Editing a nanobody against a phosphopantetheine-binding protein

Target, a phosphopantetheine-binding protein: MDDAVLTAIRGSVLVVLPEVDPDRVTEDVSLTDLGANSIDRVDVVTMTMDELGISLSVTDFADVSDIGSLARLLRRHTP

Starting nanobody (VHH): QVQLQESGGGLVQAGGSLRLSCAASGNTFSIVVMGWYRQAPGKEREFVAAIGRGGGSFYADSVKGRFTISRDNAKNTVYLQMNSLKPEDTAVYYCASNFGKYWGQGTQVTVSS

Predicted starting complex, target first:
């Protein structure tokens, strides 16, 4: 069962990359693995943070390598 | 089906400020994220800032603390307030939406030392 953060990430991914099979959106894949270019990644992150009510900068994502690590980062910053 | 028009660029001395605007028209219901990118001569286009419908924002480290992105949903307009400008901020600034599908024509920002 996905928590609110993972749910927001999955939803944003499917809006930005509508051709992606939802079953491929798992914690061990990266946005690049799913076909996201650099603009797509900005948009996924921005949509997700907007939904969760947080604001971050690019350096905050330095250790993000997949959806799982993205979710862990965003959970630390979710009020 | 979405048109983006930038404005507010110009020449400014280092330490100064400018405010860029990006007005969206057409099928604006489809716009979820709007953002600013910039391209200096001889360089690749780079991300500056982006904002969602609810005001959540995301910044490149090089501009964090100096630039502020904001959005007026009633006017379908996004703003970039640029403070403490440096010569390295010199570039053409482009507004973009819908995952890079729609781009403005760009507005030149030149920061003199």
């Amino acid at each position: 069962m996905d928590d609110a953060v993972l749910t927001a990430i999955r939803g944003s991914v499917l809006v930005v990359l509508p051709e992606v099979d939802p079953d491929r959106v798992t914690e061990d894949v990266s946005l690049t693995d799913l076909g996201a270019n650099s603009i797509d990644r900005v948009d996924v992150v921005t949509m997700t943070m907007d939904e969760l009510g947080i604001s971050l900068s690019v350096t905050d994502f330095a250790d993000v390598s997949d959806i799982g690590s993205l979710a862990r980062l965003l959970r630390r910053h979710t009020p | 089906q979405v048109q983006l028009q930038e404005s507010g660029g110009g020449l400014v001395q280092a330490g100064g400020s400018l405010r860029l605007s990006c007005a969206a028209s057409g099928n604006t219901f489809s716009i979820v994220v709007m953002g600013w990118y910039r391209q200096a001569p001889g360089k690749e286009r780079e991300f500056v800032a982006a904002i969602g419908r609810g005001g959540g924002s995301f910044y490149a480290d090089s501009v964090k603390g100096r630039f502020t992105i904001s959005r007026d949903n009633a006017k379908n307009t996004v703003y970039l307030q640029m403070n403490s400008l440096k010569p390295e901020d010199t570039a053409v600034y482009y507004c973009a939406s819908n995952f890079g599908k729609y781009w403005g024509q760009g507005t030149q920002v030149t920061v003199s030392s």

The site is mostly helical and runs from target Ile39 to Phe61, with Val15 and Val16 alongside. It mixes nonpolar side chains with the acidic Asp40, Asp43 and Asp50 and includes a short strand from Ser55 to Ser57. The nanobody meets it with all three CDR loops and part of its framework. Residues are numbered sequentially along each chain, not by an antibody scheme.

All structures here are models, and every statement about binding is a prediction drawn from them rather than a measurement. Each design edits the parent, meaning the best binder so far.

The first design makes the edit G52N in CDR2, where the binder's Gly52 just grazes target Thr46 and Asp50. Predicted binding is sharply reduced. The model finds no reliable placement for the nanobody, so there are no new contacts to read. Glycine may be needed here for its small size or its backbone freedom.

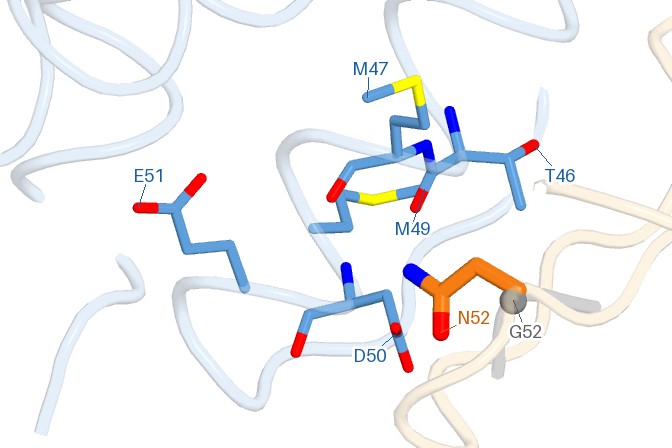
G52N laid onto the parent's pose near target Thr46, Met49 and Asp50, with the old side chain gray, the new one orange and target residues blue. Throughout, dashed lines are the polar contacts of just the one model drawn; the text follows the consensus of the predictions, so the two can differ.

Next door, R53W replaces an arginine whose backbone hydrogen-bonds to target Asp50. Predicted binding is essentially unchanged. Trp53 only brushes Asp50, without that bond. The arginine made no salt bridge, which may explain why its charge is dispensable.

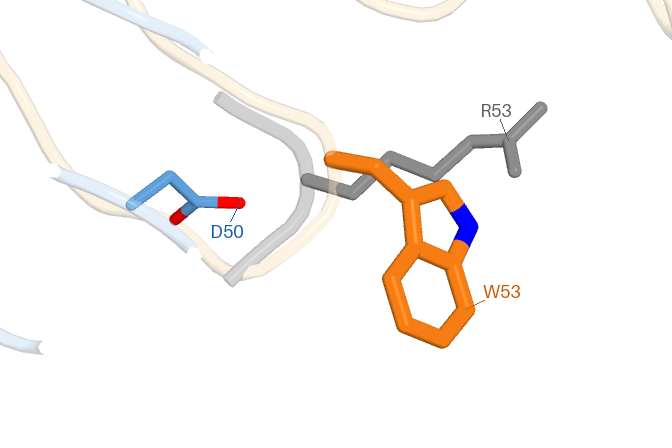
R53W beside target Asp50.

I51F edits a CDR2 isoleucine that has only marginal contact with target Thr46. The design comes out far behind in the prediction, and no convincing complex forms. This position usually faces into the nanobody's core, so a ring may disturb the base of the loop.

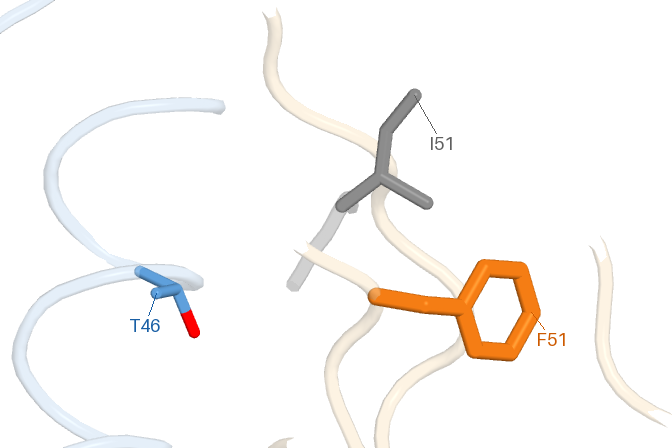
I51F near target Thr46.

G52R returns to the glycine lying lightly against target Thr46 and Asp50. The edit is expected to reduce affinity greatly, and the binding pose is again uncertain. Arginine could in principle pair with Asp50, but there is probably no room for it between loop and helix.

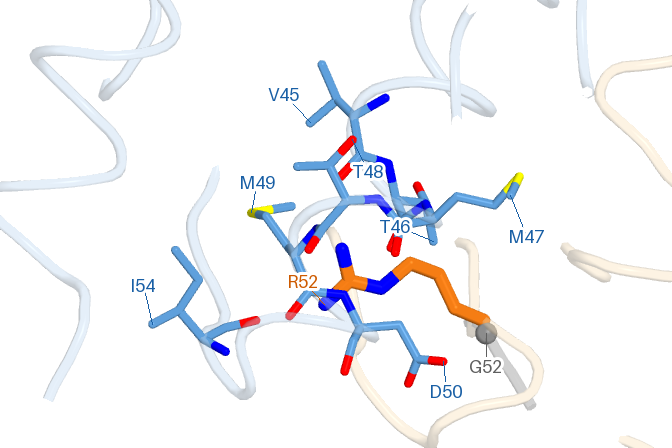
G52R laid onto the parent's pose, among target residues including Thr46, Met49, Asp50 and Ile54.

Y59I changes a tyrosine whose main chain hydrogen-bonds to the main chain of target Leu56 and Val58. This edit is expected to enhance affinity. Ile59 keeps both bonds and packs against target Ser57. The binder's own Ser57 gains a backbone bond to target Leu56, while its Phe58 loses packing with that residue. Beta-branched side chains favor an extended backbone, so isoleucine plausibly improves the pairing with the target's strand. The Y59I design becomes the parent.

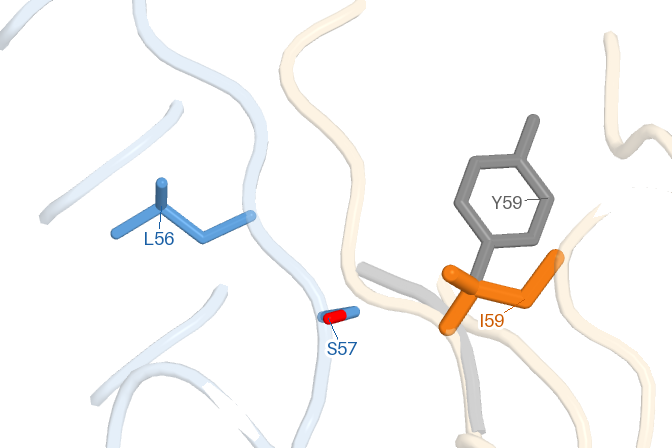
Y59I alongside target Leu56 and Ser57.

In CDR1, V32P edits a valine resting on target Met47. Predicted binding is improved. Pro32 rests on the same methionine, so the contacts do not explain the gain, though proline may hold the loop in a suitable shape. The parent now carries V32P and Y59I.

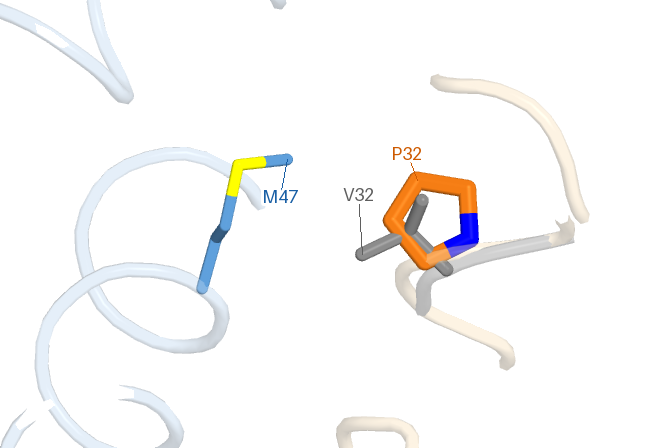
V32P against target Met47.

I51L swaps the isoleucine that skims target Thr46 for its isomer. The swap is expected to hurt. Leu51 skims Thr46 just as lightly, but target Asp43 loses both its packing with binder Val33 and its hydrogen bond to the backbone of binder Phe99. Together with I51F, this suggests that isoleucine's particular shape helps position the binding face.

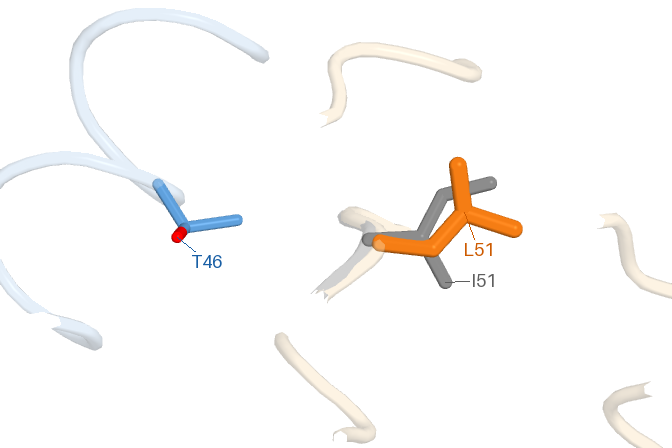
I51L near target Thr46.

V33D edits a CDR1 valine packed against target Asp43, Thr46 and Met47. Predicted binding falls steeply, and the model cannot settle on a pose. The likely cost is a negative charge pressed close to Asp43, where a nonpolar group used to cover the helix.

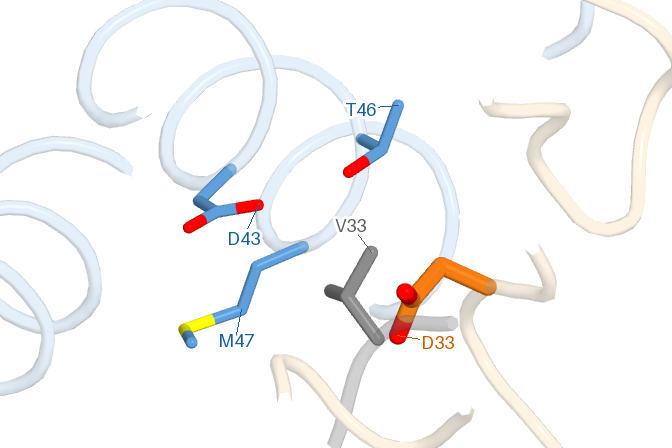
V33D by target Asp43, Thr46 and Met47.

G55N alters a CDR2 glycine whose backbone hydrogen-bonds to target Asp50. The design comes out level with the parent in the prediction. Asn55 keeps the bond and adds no other contact. Asparagine can adopt many of the turn conformations open to glycine, which may be why it is tolerated.

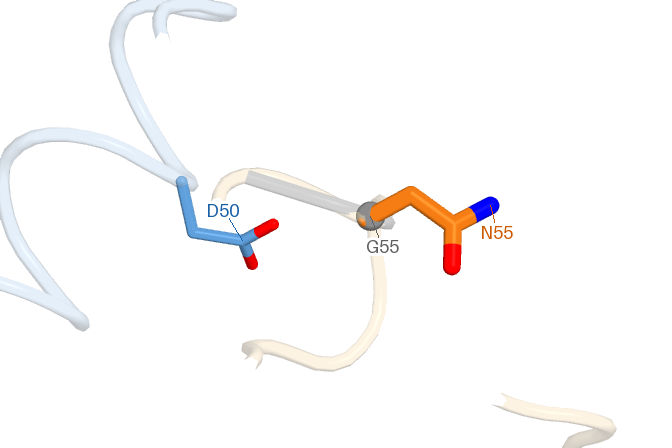
G55N beside target Asp50.

G56K changes the following glycine, also bonded to target Asp50 through its backbone. It is expected to hurt considerably. Lys56 retains the bond and packs against target Asp50, Gly53 and Ile54, but forms no salt bridge. Binder Ser57 loses a hydrogen bond to target Ser55, and binder Val33 comes away from target Asp43. Making room for the lysine seems to displace more useful contacts.

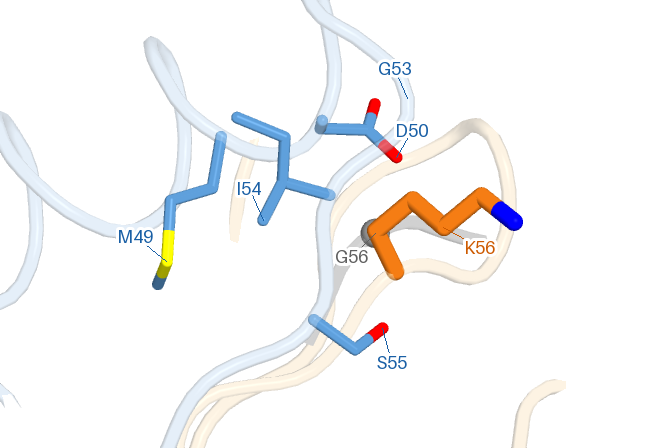
G56K near target Asp50, Gly53, Ile54 and Ser55.

A50M lengthens a CDR2 alanine that sits on target Thr46. Predicted binding stays about where it was. Met50 reaches target Val42 as well as Thr46, while the bond from binder Phe99 to target Asp43 disappears. The flexible chain appears to fit, with gain and loss perhaps offsetting each other.

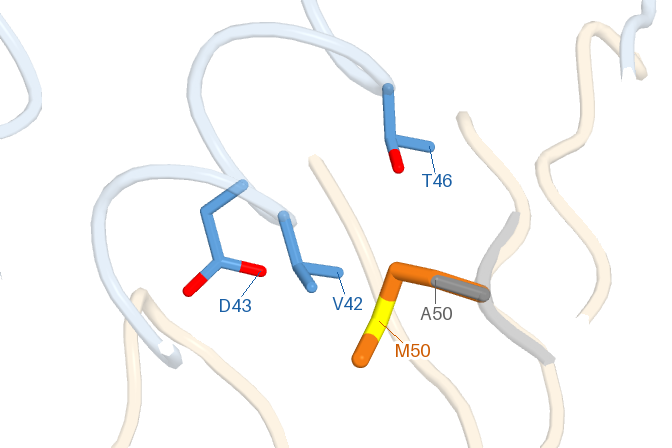
A50M facing target Val42, Asp43 and Thr46.

A50Y puts a ring in place of that same alanine on target Thr46. Here predicted binding is strongly reduced. Tyr50 touches the same two residues as methionine did, but now binder Val33 and Phe99 both lose their contacts of packing and hydrogen bonding, respectively, with target Asp43. A rigid ring probably cannot bend to fit and props the surfaces apart.

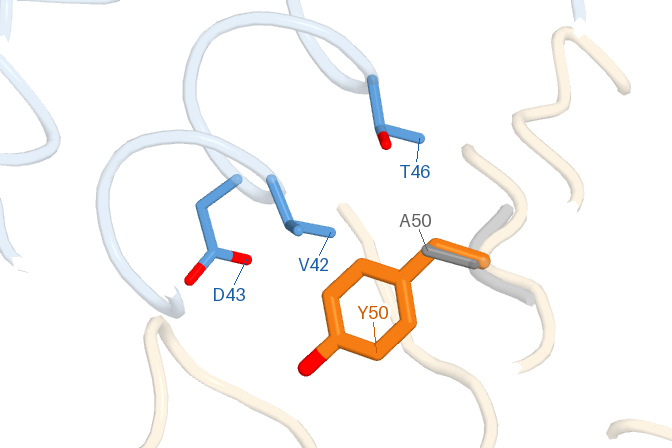
A50Y facing target Val42, Asp43 and Thr46.

F58W edits the CDR2 phenylalanine seated in a largely nonpolar pocket formed by target Val42, Val45, Met49, Ser57, Val58 and Phe61. The prediction puts this design well behind the parent. Trp58 keeps those neighbors and adds a hydrogen bond to the backbone of target Ser57, yet the Val33 packing and Phe99 bond at target Asp43 are lost. The indole is likely too large to let the rest of the binder sit flush.

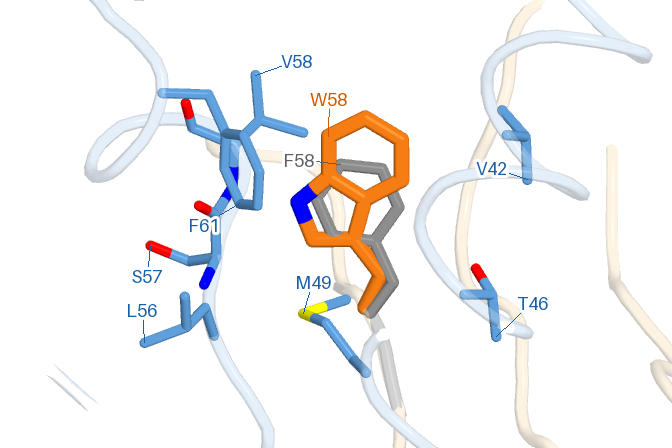
F58W among target residues including Val42, Met49, Ser57, Val58 and Phe61.

G52S places a small polar side chain on the glycine that grazes target Thr46 and Asp50. Affinity is expected to drop markedly. Ser52 packs on Asp50 and hydrogen-bonds to it, but the backbones of binder Arg53 and Gly55 lose their bonds to that aspartate, and binder Ala50 leaves Thr46. As asparagine and arginine also fare badly, the loop seems to need glycine here to wrap around Asp50.

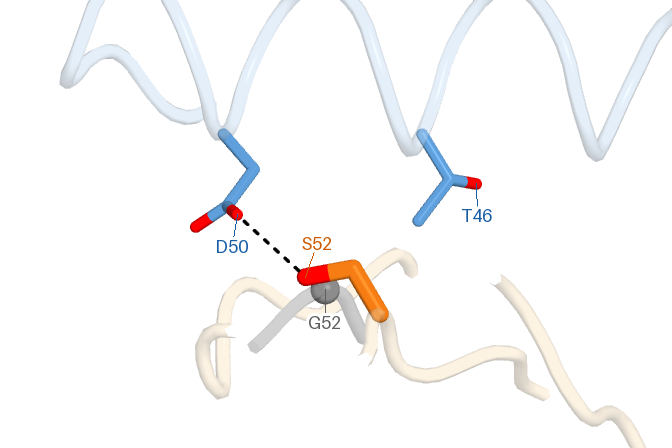
G52S beside target Thr46 and Asp50.

F58Y adds a hydroxyl to the ring lying in the pocket between target Val42, Met49 and Phe61. There is no appreciable change in predicted binding. Tyr58 keeps all the pocket contacts, although binder Phe99 loses its bond to target Asp43. The hydroxyl appears tolerated but finds no partner, and losing that one bond need not be costly.

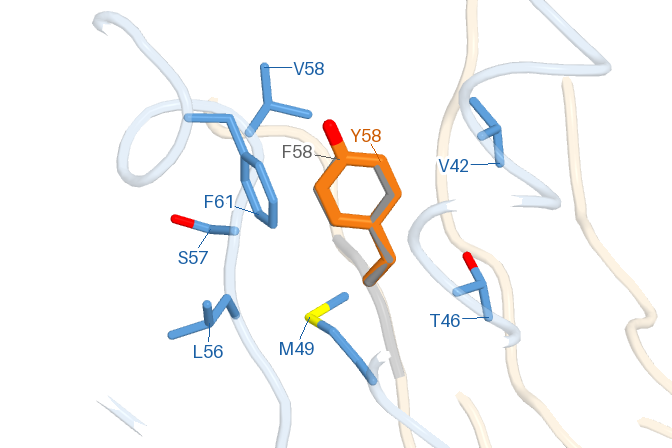
F58Y among target residues including Val42, Met49, Val58 and Phe61.

In CDR3, G100Y replaces a glycine in slight contact with target Ile39 and Asp43. The edit is expected to reduce affinity substantially. Tyr100 makes no lasting contact with the target, and neighboring Phe99 loses its backbone bond to Asp43. The side chain may reshape or displace this short loop while giving nothing back.

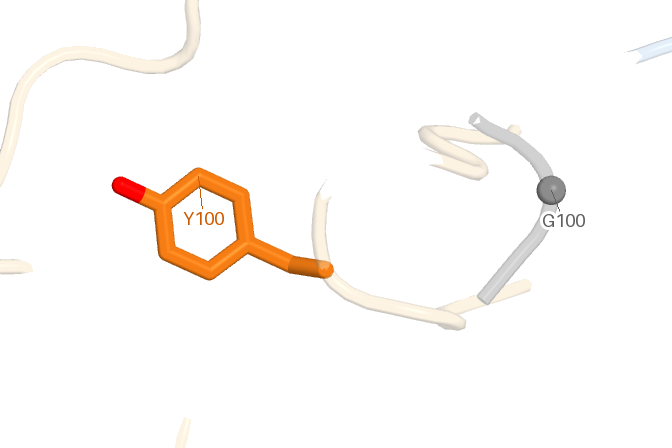
G100Y with the parent laid onto the new pose, and no target residue close enough to be drawn.

F58L trades the ring in the pocket of target Val42, Val45, Met49, Ser57, Val58 and Phe61 for a branched aliphatic chain. The design comes out ahead in the prediction. Leu58 no longer reaches Val45 but keeps the other pocket contacts, and nothing is lost elsewhere. With tryptophan unfavorable and tyrosine neutral, the pocket seems to prefer a compact nonpolar group that lets the binder settle. F58L joins V32P and Y59I in the parent.

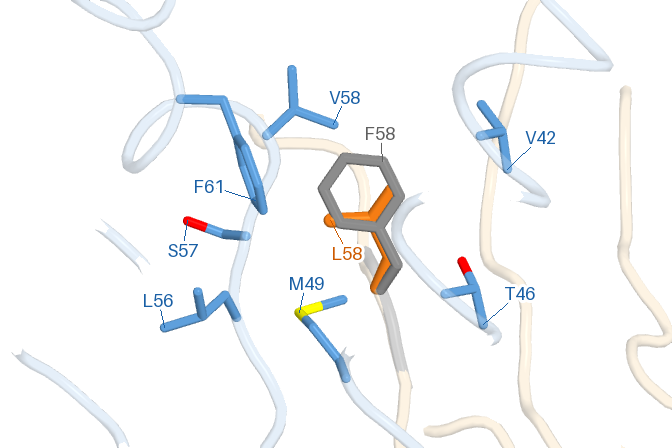
F58L among target residues including Val42, Met49, Val58 and Phe61.

G100R revisits the CDR3 glycine at the edge of target Ile39 and Asp43. Predicted binding is much reduced. Arg100 packs on Ile39 and forms a salt bridge with target Asp40, but the Val33 packing and Phe99 bond at Asp43 are both gone. As with tyrosine, a large side chain probably shifts CDR3, and an exposed ion pair does not make up for it.

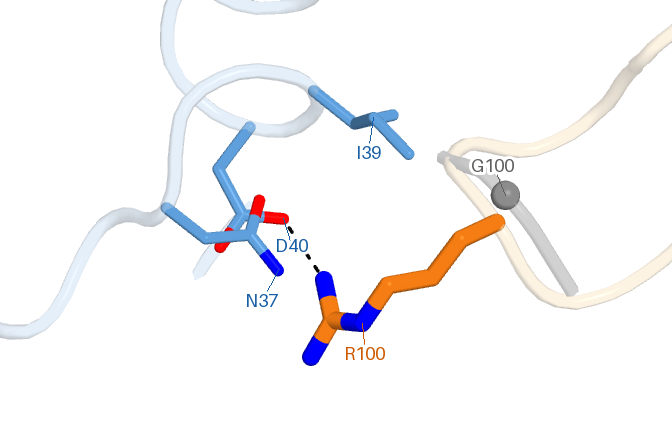
G100R near target Asn37, Ile39 and Asp40.

L58R edits the leucine nestled against target Val42, Met49, Ser57, Val58 and Phe61. It is expected to hurt badly, and no dependable pose emerges. Burying a long, charged side chain in a nonpolar pocket is the likely problem.

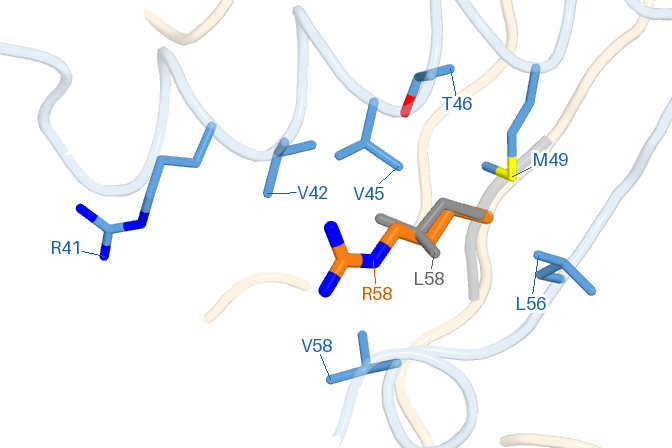
L58R laid onto the parent's pose, near target residues including Arg41, Val42, Val45, Met49 and Val58.

The best design overall carries V32P, F58L and Y59I. It comes out far ahead of the starting nanobody in the prediction, and its interface is modeled with confidence.

Final sequence: QVQLQESGGGLVQAGGSLRLSCAASGNTFSIPVMGWYRQAPGKEREFVAAIGRGGGSLIADSVKGRFTISRDNAKNTVYLQMNSLKPEDTAVYYCASNFGKYWGQGTQVTVSS

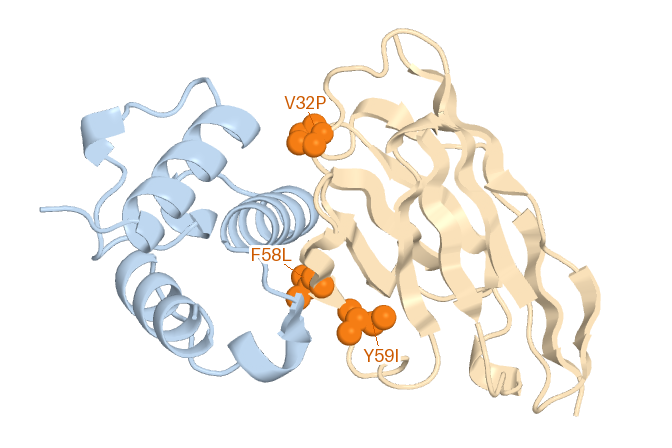
The final complex, with the target pale blue, the binder pale orange and the side chains that differ from the start as orange spheres.

Against this target, the predictions favor a compact nonpolar side chain at binder position 58, with leucine the best of those tried in the pocket of target Val42, Met49, Val58 and Phe61. They favor isoleucine at 59, whose backbone pairs with the target's strand, and proline at 32 and valine at 33 over the helix around target Met47. CDR2 does best presenting its backbone to target Asp50, with glycine at 52 and 56 and isoleucine at 51 in support, while 53 and 55 accept the substitutions tried. Position 50 suits alanine or flexible methionine. Glycine at 100 appears to keep binder Phe99 in place against target Val15, Val16 and Asp43. Phe99 and the framework's Tyr37, Phe47, Asp61, Lys64 and Trp103 complete the modeled interface but are not varied here.

The predictions disfavor charge at binder position 58, an acid at 33, bulky rings at 50 and 51, tryptophan at 58, and side chains added at 52, 56 or 100. A new hydrogen bond or salt bridge brings no predicted benefit when it comes at the expense of the close fit around target Asp43 and Asp50.